The target was the probable endolytic peptidoglycan transglycosylase RlpA from Cytophagales.

Target sequence: MSYSAFFAGLTALLALSSPSGSESAPDDSFVGEASYYSARFEGKKTAFGEIFCNKHFTAAHRTFAYNTLLEVINLKNGKSVVVRVNDRGPWTKRRMIDISQAAARKLGLMSAGTGSVKVRVVGEDGTLFEKEKNALSAVFHAGMN

Starting minibinder: QNSSIYTIAILITQEDDFPNMKDKEIDEKIEYLKKVNIGGVEFSPEQVKVLKKLLRLAREFMKKEKKKKQ

A model of the two together, with the target as the first chain:
């Protein structure tokens, strides 16, 4: 592997870019209300026994397995972030997902407090699905020019 | 294997402050992600070394790209 090809691939890994990957099957996406954790949860144990930390990109969901990877898209501004499920909840039907403050800041959700998002499962067991990787592989090859 | 490196890279590089992230902070984030079993596969010490080196190089490249846009 040449270093310049790997550099091009790493540049394409920017969380802002999802050129081919976002065209994947939309059937596995969910729309709902998101909110973010307050600072008082810092250092508390999640439902999975992990220590919660607002500076990591994590989420709570009622049913997704531990270490499911989700792409979360703010429907108002189009910004996106990838988060890791490490907690259960929220336990009200009104909210679909709670995210860490780092994730909320990336999404531009901090001032509104809540917002409508689209959530797409992009990985499981801490690993992105191959179709998500293949989109970057195509950019990787193109970036060698 | 490649998916695991890619997953760690996405979780680290998606941070808006990544171009300004210090070497120590990058190392800490890699260790955190390994601790919570991102990728599901243990990396060899050599793979971790390569990942750290590549993330540091990506940071410098992104830092230069930010300066060009200003």
């Amino acid at each position: 592997m040449s270093y310049s090809a790997f550099f091009a691939g790493l540049t394409a890994l920017l969380a802002l870019s999802s050129p081919s990957g976002s065209e994947s099957a939309p059937d596995d996406s969910f729309v709902g209300e998101a909110s973010y954790y307050s600072a008082r949860f810092e250092g508390k144990k999640t439902a999975f026994g992990e220590i919660f930390c607002n500076k990591h990109f994590t989420a709570a969901h009622r049913t997704f397995a531990y270490n499911t990877l989700l792409e979360v898209i703010n429907l108002k501004n189009g910004k996106s972030v990838v988060v890791r499920v490490n907690d259960r909840g929220p336990w009200t039907k009104r909210r679909m997902i709670d995210i860490s403050q780092a994730a909320a800041r990336k999404l531009g959700l901090m001032s509104a407090g809540t917002g409508s998002v689209k959530v797409r499962v992009v990985g499981e067991d801490g690993t992105l699905f191959e179709k998500e990787k293949n989109a970057l592989s195509a950019v990787f090859h193109a970036g060698m020019n | 294997q490649n998916s695991s490196i890619y997953t760690i890279a996405i979780l680290i590089t998606q941070e808006d402050d990544f171009p300004n992230m210090k070497d120590k902070e990058i190392d800490e984030k890699i260790e955190y992600l390994k601790k919570v079993n991102i990728g599901g596969v243990e990396f060899s010490p050599e793979q971790v070394k390569v990942l750290k080196k590549l993330l540091r190089l990506a940071r410098e490249f992104m830092k230069k790209e930010k300066k060009k846009k200003q």

All structures and binding effects here came from computational prediction, not from bench experiments.

## Step 1: Y6F+Q14E

The Y6F+Q14E variant was predicted to bind far more weakly than the template (the best design so far, here the starting one). Binder Tyr6 had rested against target Lys133 and Leu136. Binder Gln14 had lain against target Phe57 and Val82, with hydrogen bonds to Val82's backbone and, through its own backbone, to Lys106. The variant had no reliable placement. Glutamate cannot donate a hydrogen bond as glutamine does, which may have mattered, but Tyr6 lost its hydroxyl too.

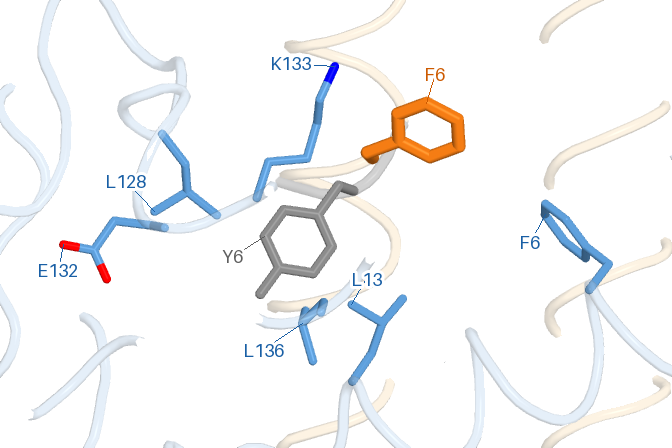
Y6F laid onto the template's pose near target Lys133 and Leu136, with the old side chain gray, the new one orange and target residues blue. Here and below, any dashes link polar atoms that lie close in one sampled model; the text follows the consensus of the predictions, so the two can differ.

## Step 2: Y32L+V36Y

The computed effect of Y32L+V36Y on target engagement was a large reduction. In the binder's second helix, Tyr32 had hydrogen-bonded to target Glu50 and Arg84 and leaned on His56, while Val36 sat against Glu50 and Arg84. No trustworthy complex emerged. Leucine cannot make those hydrogen bonds, and tyrosine may have been too bulky at 36.

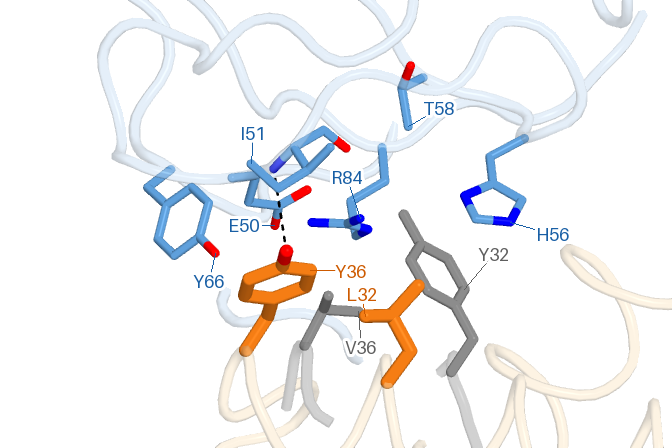
Y32L and V36Y, with target Glu50, His56 and Arg84.

## Step 3: Y6W+A58L

Following Y6W+A58L, the modelled complex was more stable. Binder Trp6 kept tyrosine's contacts with target Lys133 and Leu136 and also reached Leu10 and Leu14. In the binder's third helix, Ala58 had only grazed target Leu10, whereas Leu58 settled against target Phe6. The pose shifted, and binder Asn2 gained a hydrogen bond to target Ser17. Covering more of the target's hydrophobic N-terminal helix plausibly helped, though the credit could not be split. This became the template.

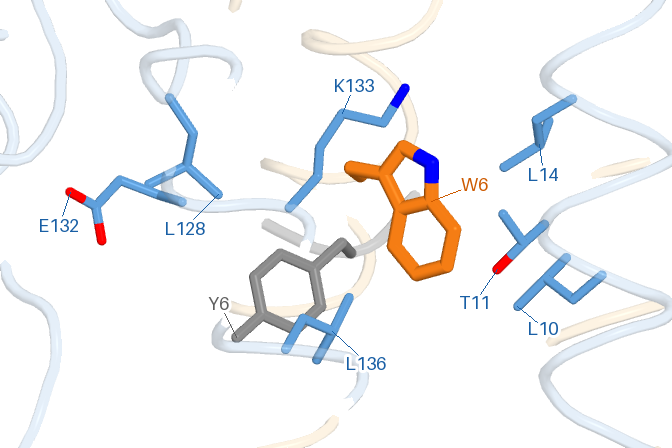
Y6W among target Leu10, Leu14, Lys133 and Leu136.

## Step 4: D16Y+L54I

Modelled with the target, D16Y+L54I seemed a weaker binder than the template. Binder Asp16, in the loop after the first helix, had formed a salt bridge with target Lys106, and Tyr16 found no lasting partner. Binder Ile54 touched target Leu10 and Leu13 just as leucine had, while Asn2 lost its bond to target Ser17. The missing charge pair was the likeliest cause.

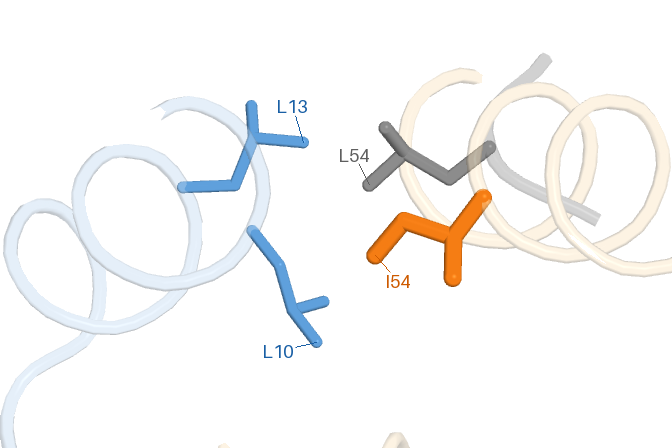
L54I beside target Leu10 and Leu13.

## Step 5: E15K+I38G

Adding E15K+I38G was expected to make binding much weaker. Binder Glu15 had lain against target Phe57, and binder Ile38 against target Gly126. The variant could not be placed with any certainty. Glycine removes the side chain and loosens a loop, a plausible cost, but the charge reversal at 15 could also have contributed.

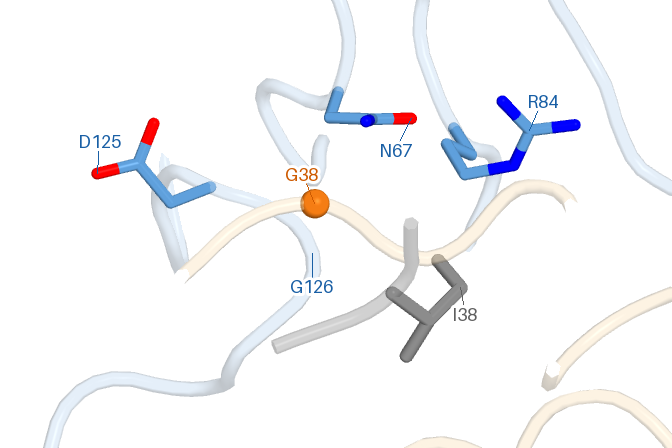
I38G near target Arg84, Asp125 and Gly126.

## Step 6: L11S+N37E+L57H

Checked in silico, L11S+N37E+L57H looked like a major downgrade. Binder Leu11 had covered target Val82, Leu57 had met target Phe6, and Asn37 had brushed target Asn67 and Asp125. No dependable pose remained. Hydrophobic contacts were handed to polar side chains and an acid was placed near target Asp125, any of which might have hurt.

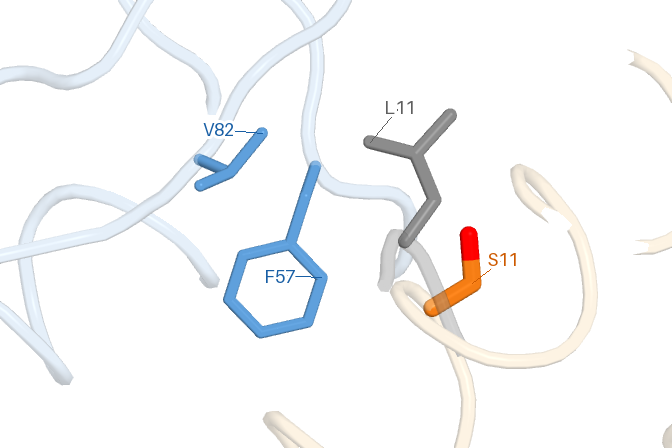
L11S beside target Phe57 and Val82.

## Step 7: L11Y+E15V+I38H

The L11Y+E15V+I38H variant was predicted to show far weaker binding than the template. The replaced residues had touched target Val82, Phe57 and Gly126, respectively, and the new arrangement was too uncertain to read. Aromatic rings at binder positions 11 and 38 may have fitted poorly where flexible aliphatic side chains had sat.

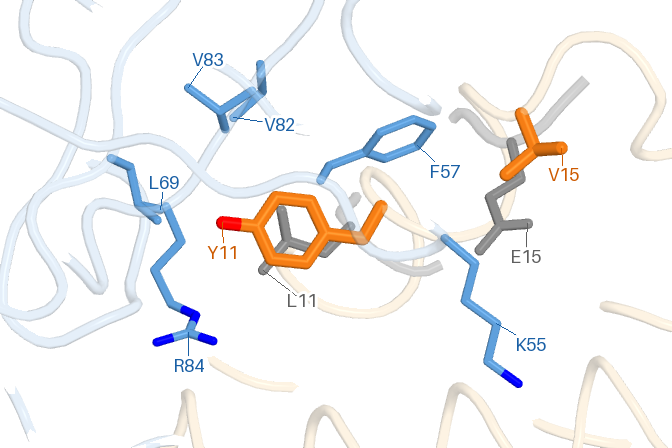
L11Y and E15V, with target Phe57, Val82 and Arg84.

## Step 8: E15L+I38A+F61Y

With E15L+I38A+F61Y, computed target engagement fell sharply. Binder Phe61 had nestled against target Tyr3 and Met144, while Glu15 and Ile38 met target Phe57 and Gly126. Again there was no credible complex. Steps 5, 7 and 8 all changed both 15 and 38, so the two positions could not be told apart.

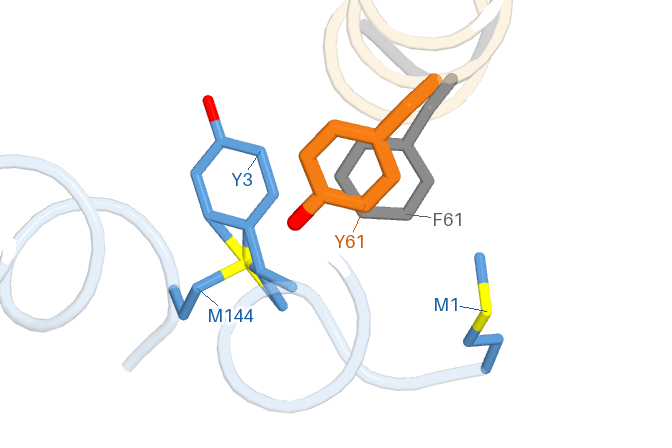
F61Y laid onto the template's pose, near target Met1, Tyr3 and Met144.

## Step 9: A9I+I38L+K53E

After A9I+I38L+K53E, the complex was predicted to be far more stable. Binder positions 9 and 53 had no persistent target contact before or after, and Leu38 lay against target Gly126 as isoleucine had. Elsewhere, binder Leu58 picked up target Phe140 and Asn2 let go of target Ser17. These contacts did not explain so large a gain; better packing within the binder was one possibility. All three changes went into the template.

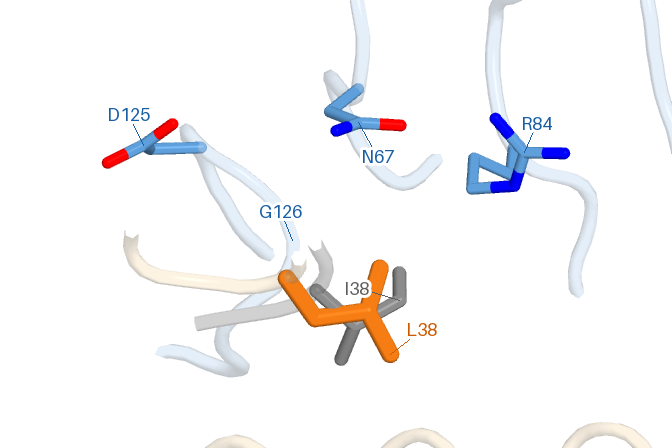
I38L near target Arg84, Asp125 and Gly126.

## Step 10: S3P+E15S+F61Y

In the model, S3P+E15S+F61Y seemed no different from the template as a binder. Binder Ser3 had touched target Thr127 and hydrogen-bonded to Lys133, whereas proline only skimmed them. Binder Ser15 stayed on target Phe57, and Gln14 gained target Val81. At binder position 61, tyrosine met target Tyr3 in place of Phe7 and Met144. Gains and losses may have cancelled, and the template stayed. F61Y was evidently tolerable here, which pointed toward the other changes in step 8.

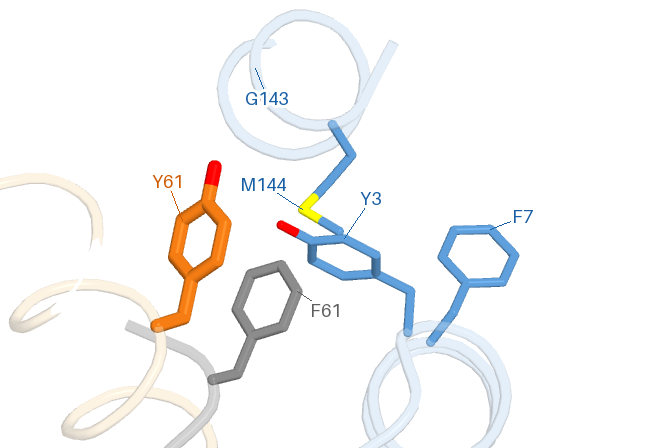
F61Y among target Tyr3, Phe7 and Met144.

## Step 11: E15S+V36L+E42K

Introducing E15S+V36L+E42K was expected to tighten binding. Binder Ser15 kept target Phe57, and Gln14 again reached target Val81. Binder Leu36 retained target Arg84 but gave up valine's contact with Glu50 and its backbone hydrogen bond to Asn67. Position 42 stayed off the target, and binder Leu58 lost target Phe140.

The contacts offered no clear explanation. Since E15S had brought no net gain in step 10, leucine's fit against Arg84 or the charge reversal at 42 may have contributed. This became the template.

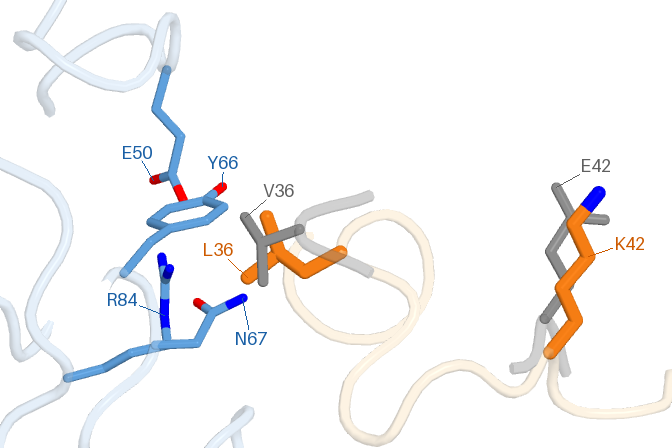
V36L and E42K, with target Glu50, Asn67 and Arg84.

## Step 12: W6Y+V41K

Tested computationally, W6Y+V41K looked like a wash. Binder Trp6 had spanned target Leu10, Leu14, Lys133, Leu136 and Phe140, and tyrosine held only Lys133. Binder position 41 made no regular target contact either way. Tryptophan's extra reach was apparently dispensable here, a reason not to credit it alone for step 3. The template kept Trp6.

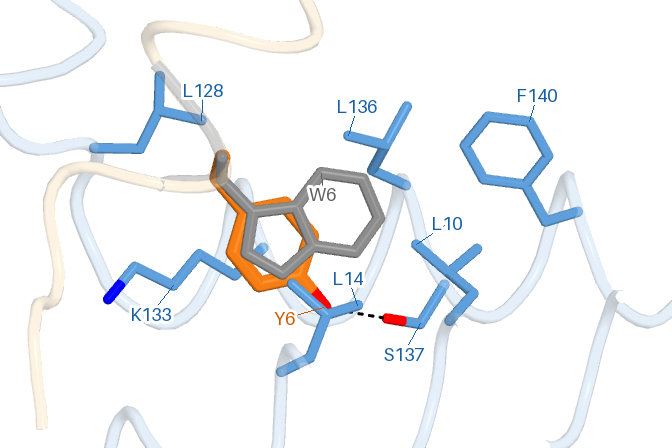
W6Y among target Leu10, Leu14, Lys133, Leu136 and Phe140.

## Step 13: Q14E+L54I

The Q14E+L54I variant was predicted to bind much more weakly than the template. Binder Gln14 had been tucked against target Phe57, Val81 and Val82, hydrogen-bonded to Val82's backbone and to Lys106, while Leu54 covered target Leu10 and Leu13. No convincing pose survived. L54I had preserved its contacts in step 4, and Q14E also featured in step 1, so a charge in this largely hydrophobic spot was the main suspect.

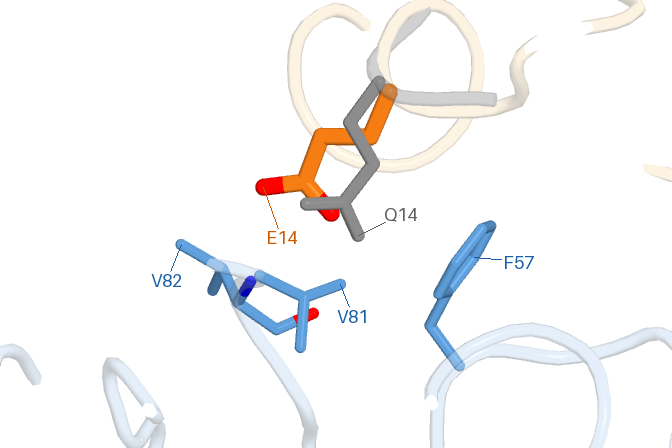
Q14E laid onto the template's pose, beside target Phe57, Val81 and Val82.

## Step 14: N2R+Q14D+L57F

The modelled effect of N2R+Q14D+L57F was greatly reduced engagement. Binder Asp14 kept target Phe57, Val81 and the bond to Val82's backbone, but lost the Val82 packing and the Lys106 bond. Binder Phe57 dropped leucine's contact with target Met1, and Arg2 lost asparagine's faint contacts around target Ser17. Binder Ser3 also stopped resting on target Lys133. A shorter, charged residue at 14 probably fitted badly, although the losses were widespread.

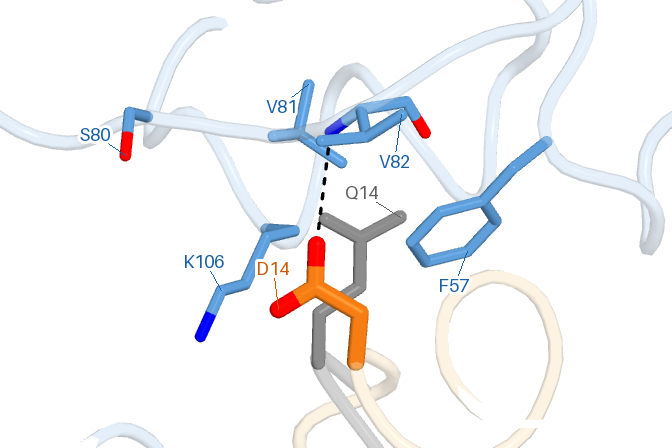
Q14D with target Phe57, Val81, Val82 and Lys106.

## Step 15: S4A+W6Y+D16E

Following S4A+W6Y+D16E, the computed complex was about as stable as the template's. Binder Ala4, like serine, just grazed target Gly126 and Thr127. Binder Tyr6 kept target Leu14, Lys133 and Leu136 but not Leu10 or Phe140. Binder Glu16 preserved the salt bridge to target Lys106 and also lay along its side chain. These conservative swaps seemed to retain what mattered, and none was carried forward.

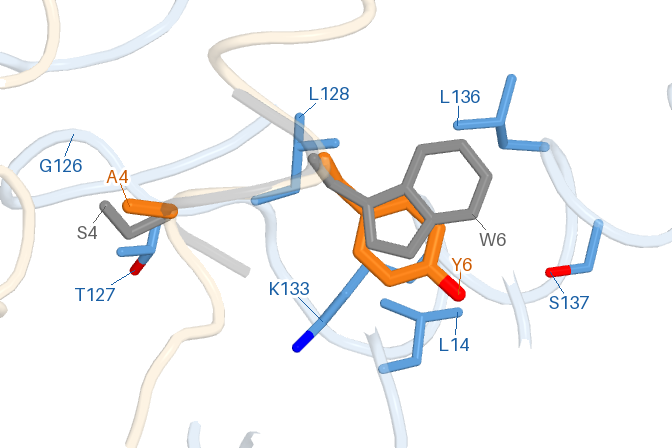
W6Y and S4A, with target Leu14, Gly126, Thr127, Lys133 and Leu136.

## Step 16: Q14N+S15A+Q47M

Modelled in complex, Q14N+S15A+Q47M appeared a far weaker binder. Binder Asn14 kept glutamine's hydrogen bonds but no longer packed against target Val82. Binder Ala15 stayed on target Phe57, and Met47 lost glutamine's light touch on target Leu16 and Ser17. Binder Ile10 gained target Leu128, but Ile5 and Val50 lost target Leu13, and Trp6 lost target Leu10. Asparagine is neutral, which suggested that length matters at 14 as well as charge, though the change was not isolated.

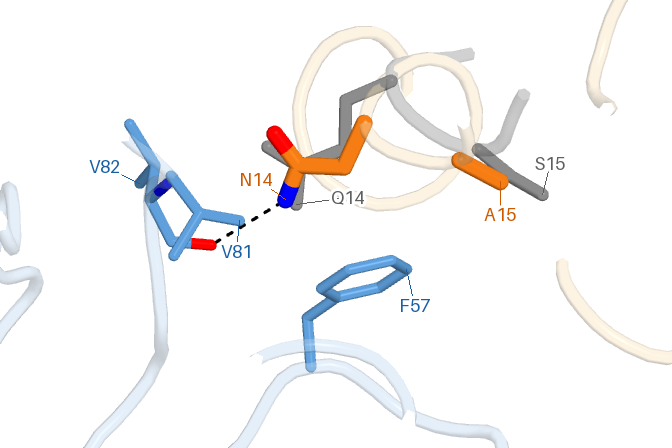
Q14N and S15A beside target Phe57, Val81 and Val82.

## Step 17: Q1R+D16E+L38M

Adding Q1R+D16E+L38M was expected to weaken binding. Binder residue 1 moved its glancing contact from around target Ser17 to Thr127, and Met38 stayed against target Gly126. This time binder Glu16 made no salt bridge and hardly reached target Lys106, and Gln14 lost its backbone bond to that lysine. Losing hold of Lys106 probably cost something, but step 15 indicated that glutamate need not cause this by itself.

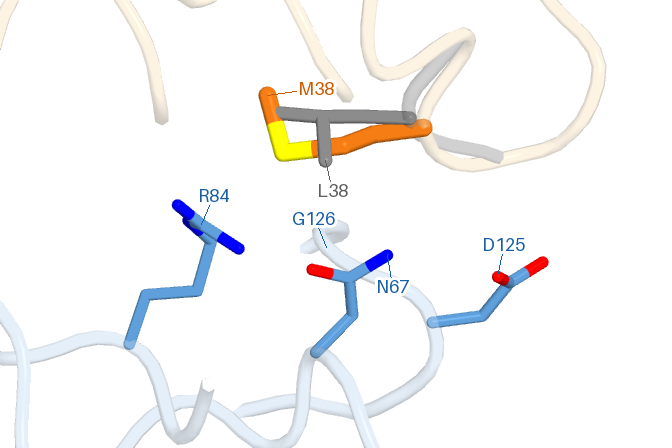
L38M near target Arg84, Asp125 and Gly126.

## Step 18: L36I+Q47A+V50Q

In silico, L36I+Q47A+V50Q looked like a downgrade. Binder Ile36 still met target Arg84, Ala47 remained at the fringe near target Leu13 and Leu16, and Ile10 gained target Leu128. Binder Val50 had covered target Leu13, whereas Gln50 shifted to Leu16. A polar amide may have suited this leucine-rich helix poorly, though isoleucine's shape at 36 could also have counted.

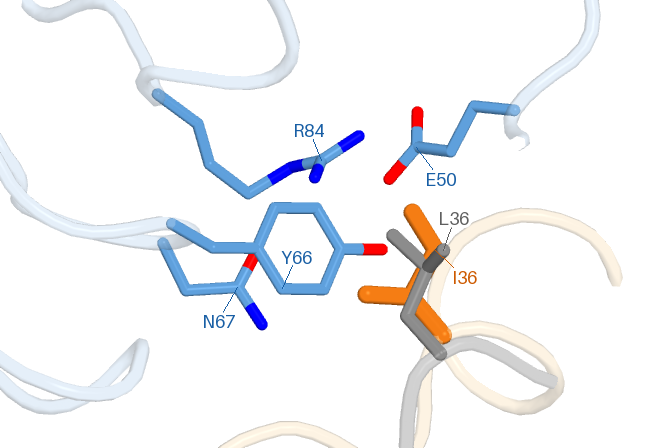
L36I with target Glu50, Asn67 and Arg84.

## Step 19: S3E+L11V+Q14V

The S3E+L11V+Q14V variant was predicted to show much weaker binding than the template. Binder Ser3 had hydrogen-bonded to target Lys133 and the backbone of Leu128, while Leu11 and Gln14 both covered target Val82. The variant found no well-defined position. Valine is shorter than either residue and lacks glutamine's amide, so the grip on that strand was probably lost.

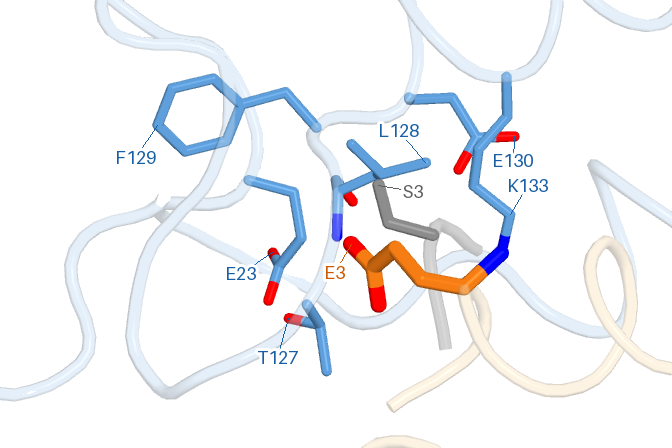
S3E near target Leu128, Glu130 and Lys133.

## What this target wants from a binder

The best design came from step 11 and carried Y6W+A9I+E15S+V36L+I38L+E42K+K53E+A58L. Its interface was modelled with confidence, and it was predicted to bind far better than the starting design.

Final sequence: QNSSIWTIIILITQSDDFPNMKDKEIDEKIEYLKKLNLGGVKFSPEQVKVLKELLRLLREFMKKEKKKKQ

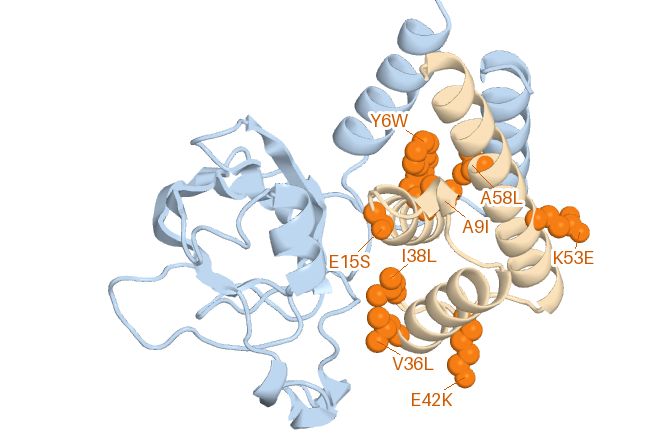
The whole final complex, with the target pale blue, the binder pale orange and side chains that differ from the start as orange spheres.

Changes always came in groups, so single-position preferences were inferences. Along the target strand containing Val82, the predictions favored binder Leu11 and Gln14, whose long, neutral side chain both packed and hydrogen-bonded. Every variant replacing either fared far worse. Nearby, serine at 15 sufficed against target Phe57, and an acid at 16 paired with target Lys106, aspartate more consistently than glutamate.

Around target Glu50 and Arg84, the predictions favored keeping binder Tyr32 for its hydrogen bonds, with leucine at 36. Against target Gly126, they favored leucine at binder position 38.

For the target's helices, the predictions favored a hydrophobic face: tryptophan or tyrosine at binder position 6, with Val50, Leu54, Leu57, Leu58 and an aromatic residue at 61 covering the N-terminal stretch from target Met1 to Leu13.

The changes to avoid, by these predictions, were shortening or charging binder Gln14, replacing Leu11, breaking the link to target Lys106, putting glycine, alanine or histidine at 38, and making the hydrophobic face polar at 50 or 57.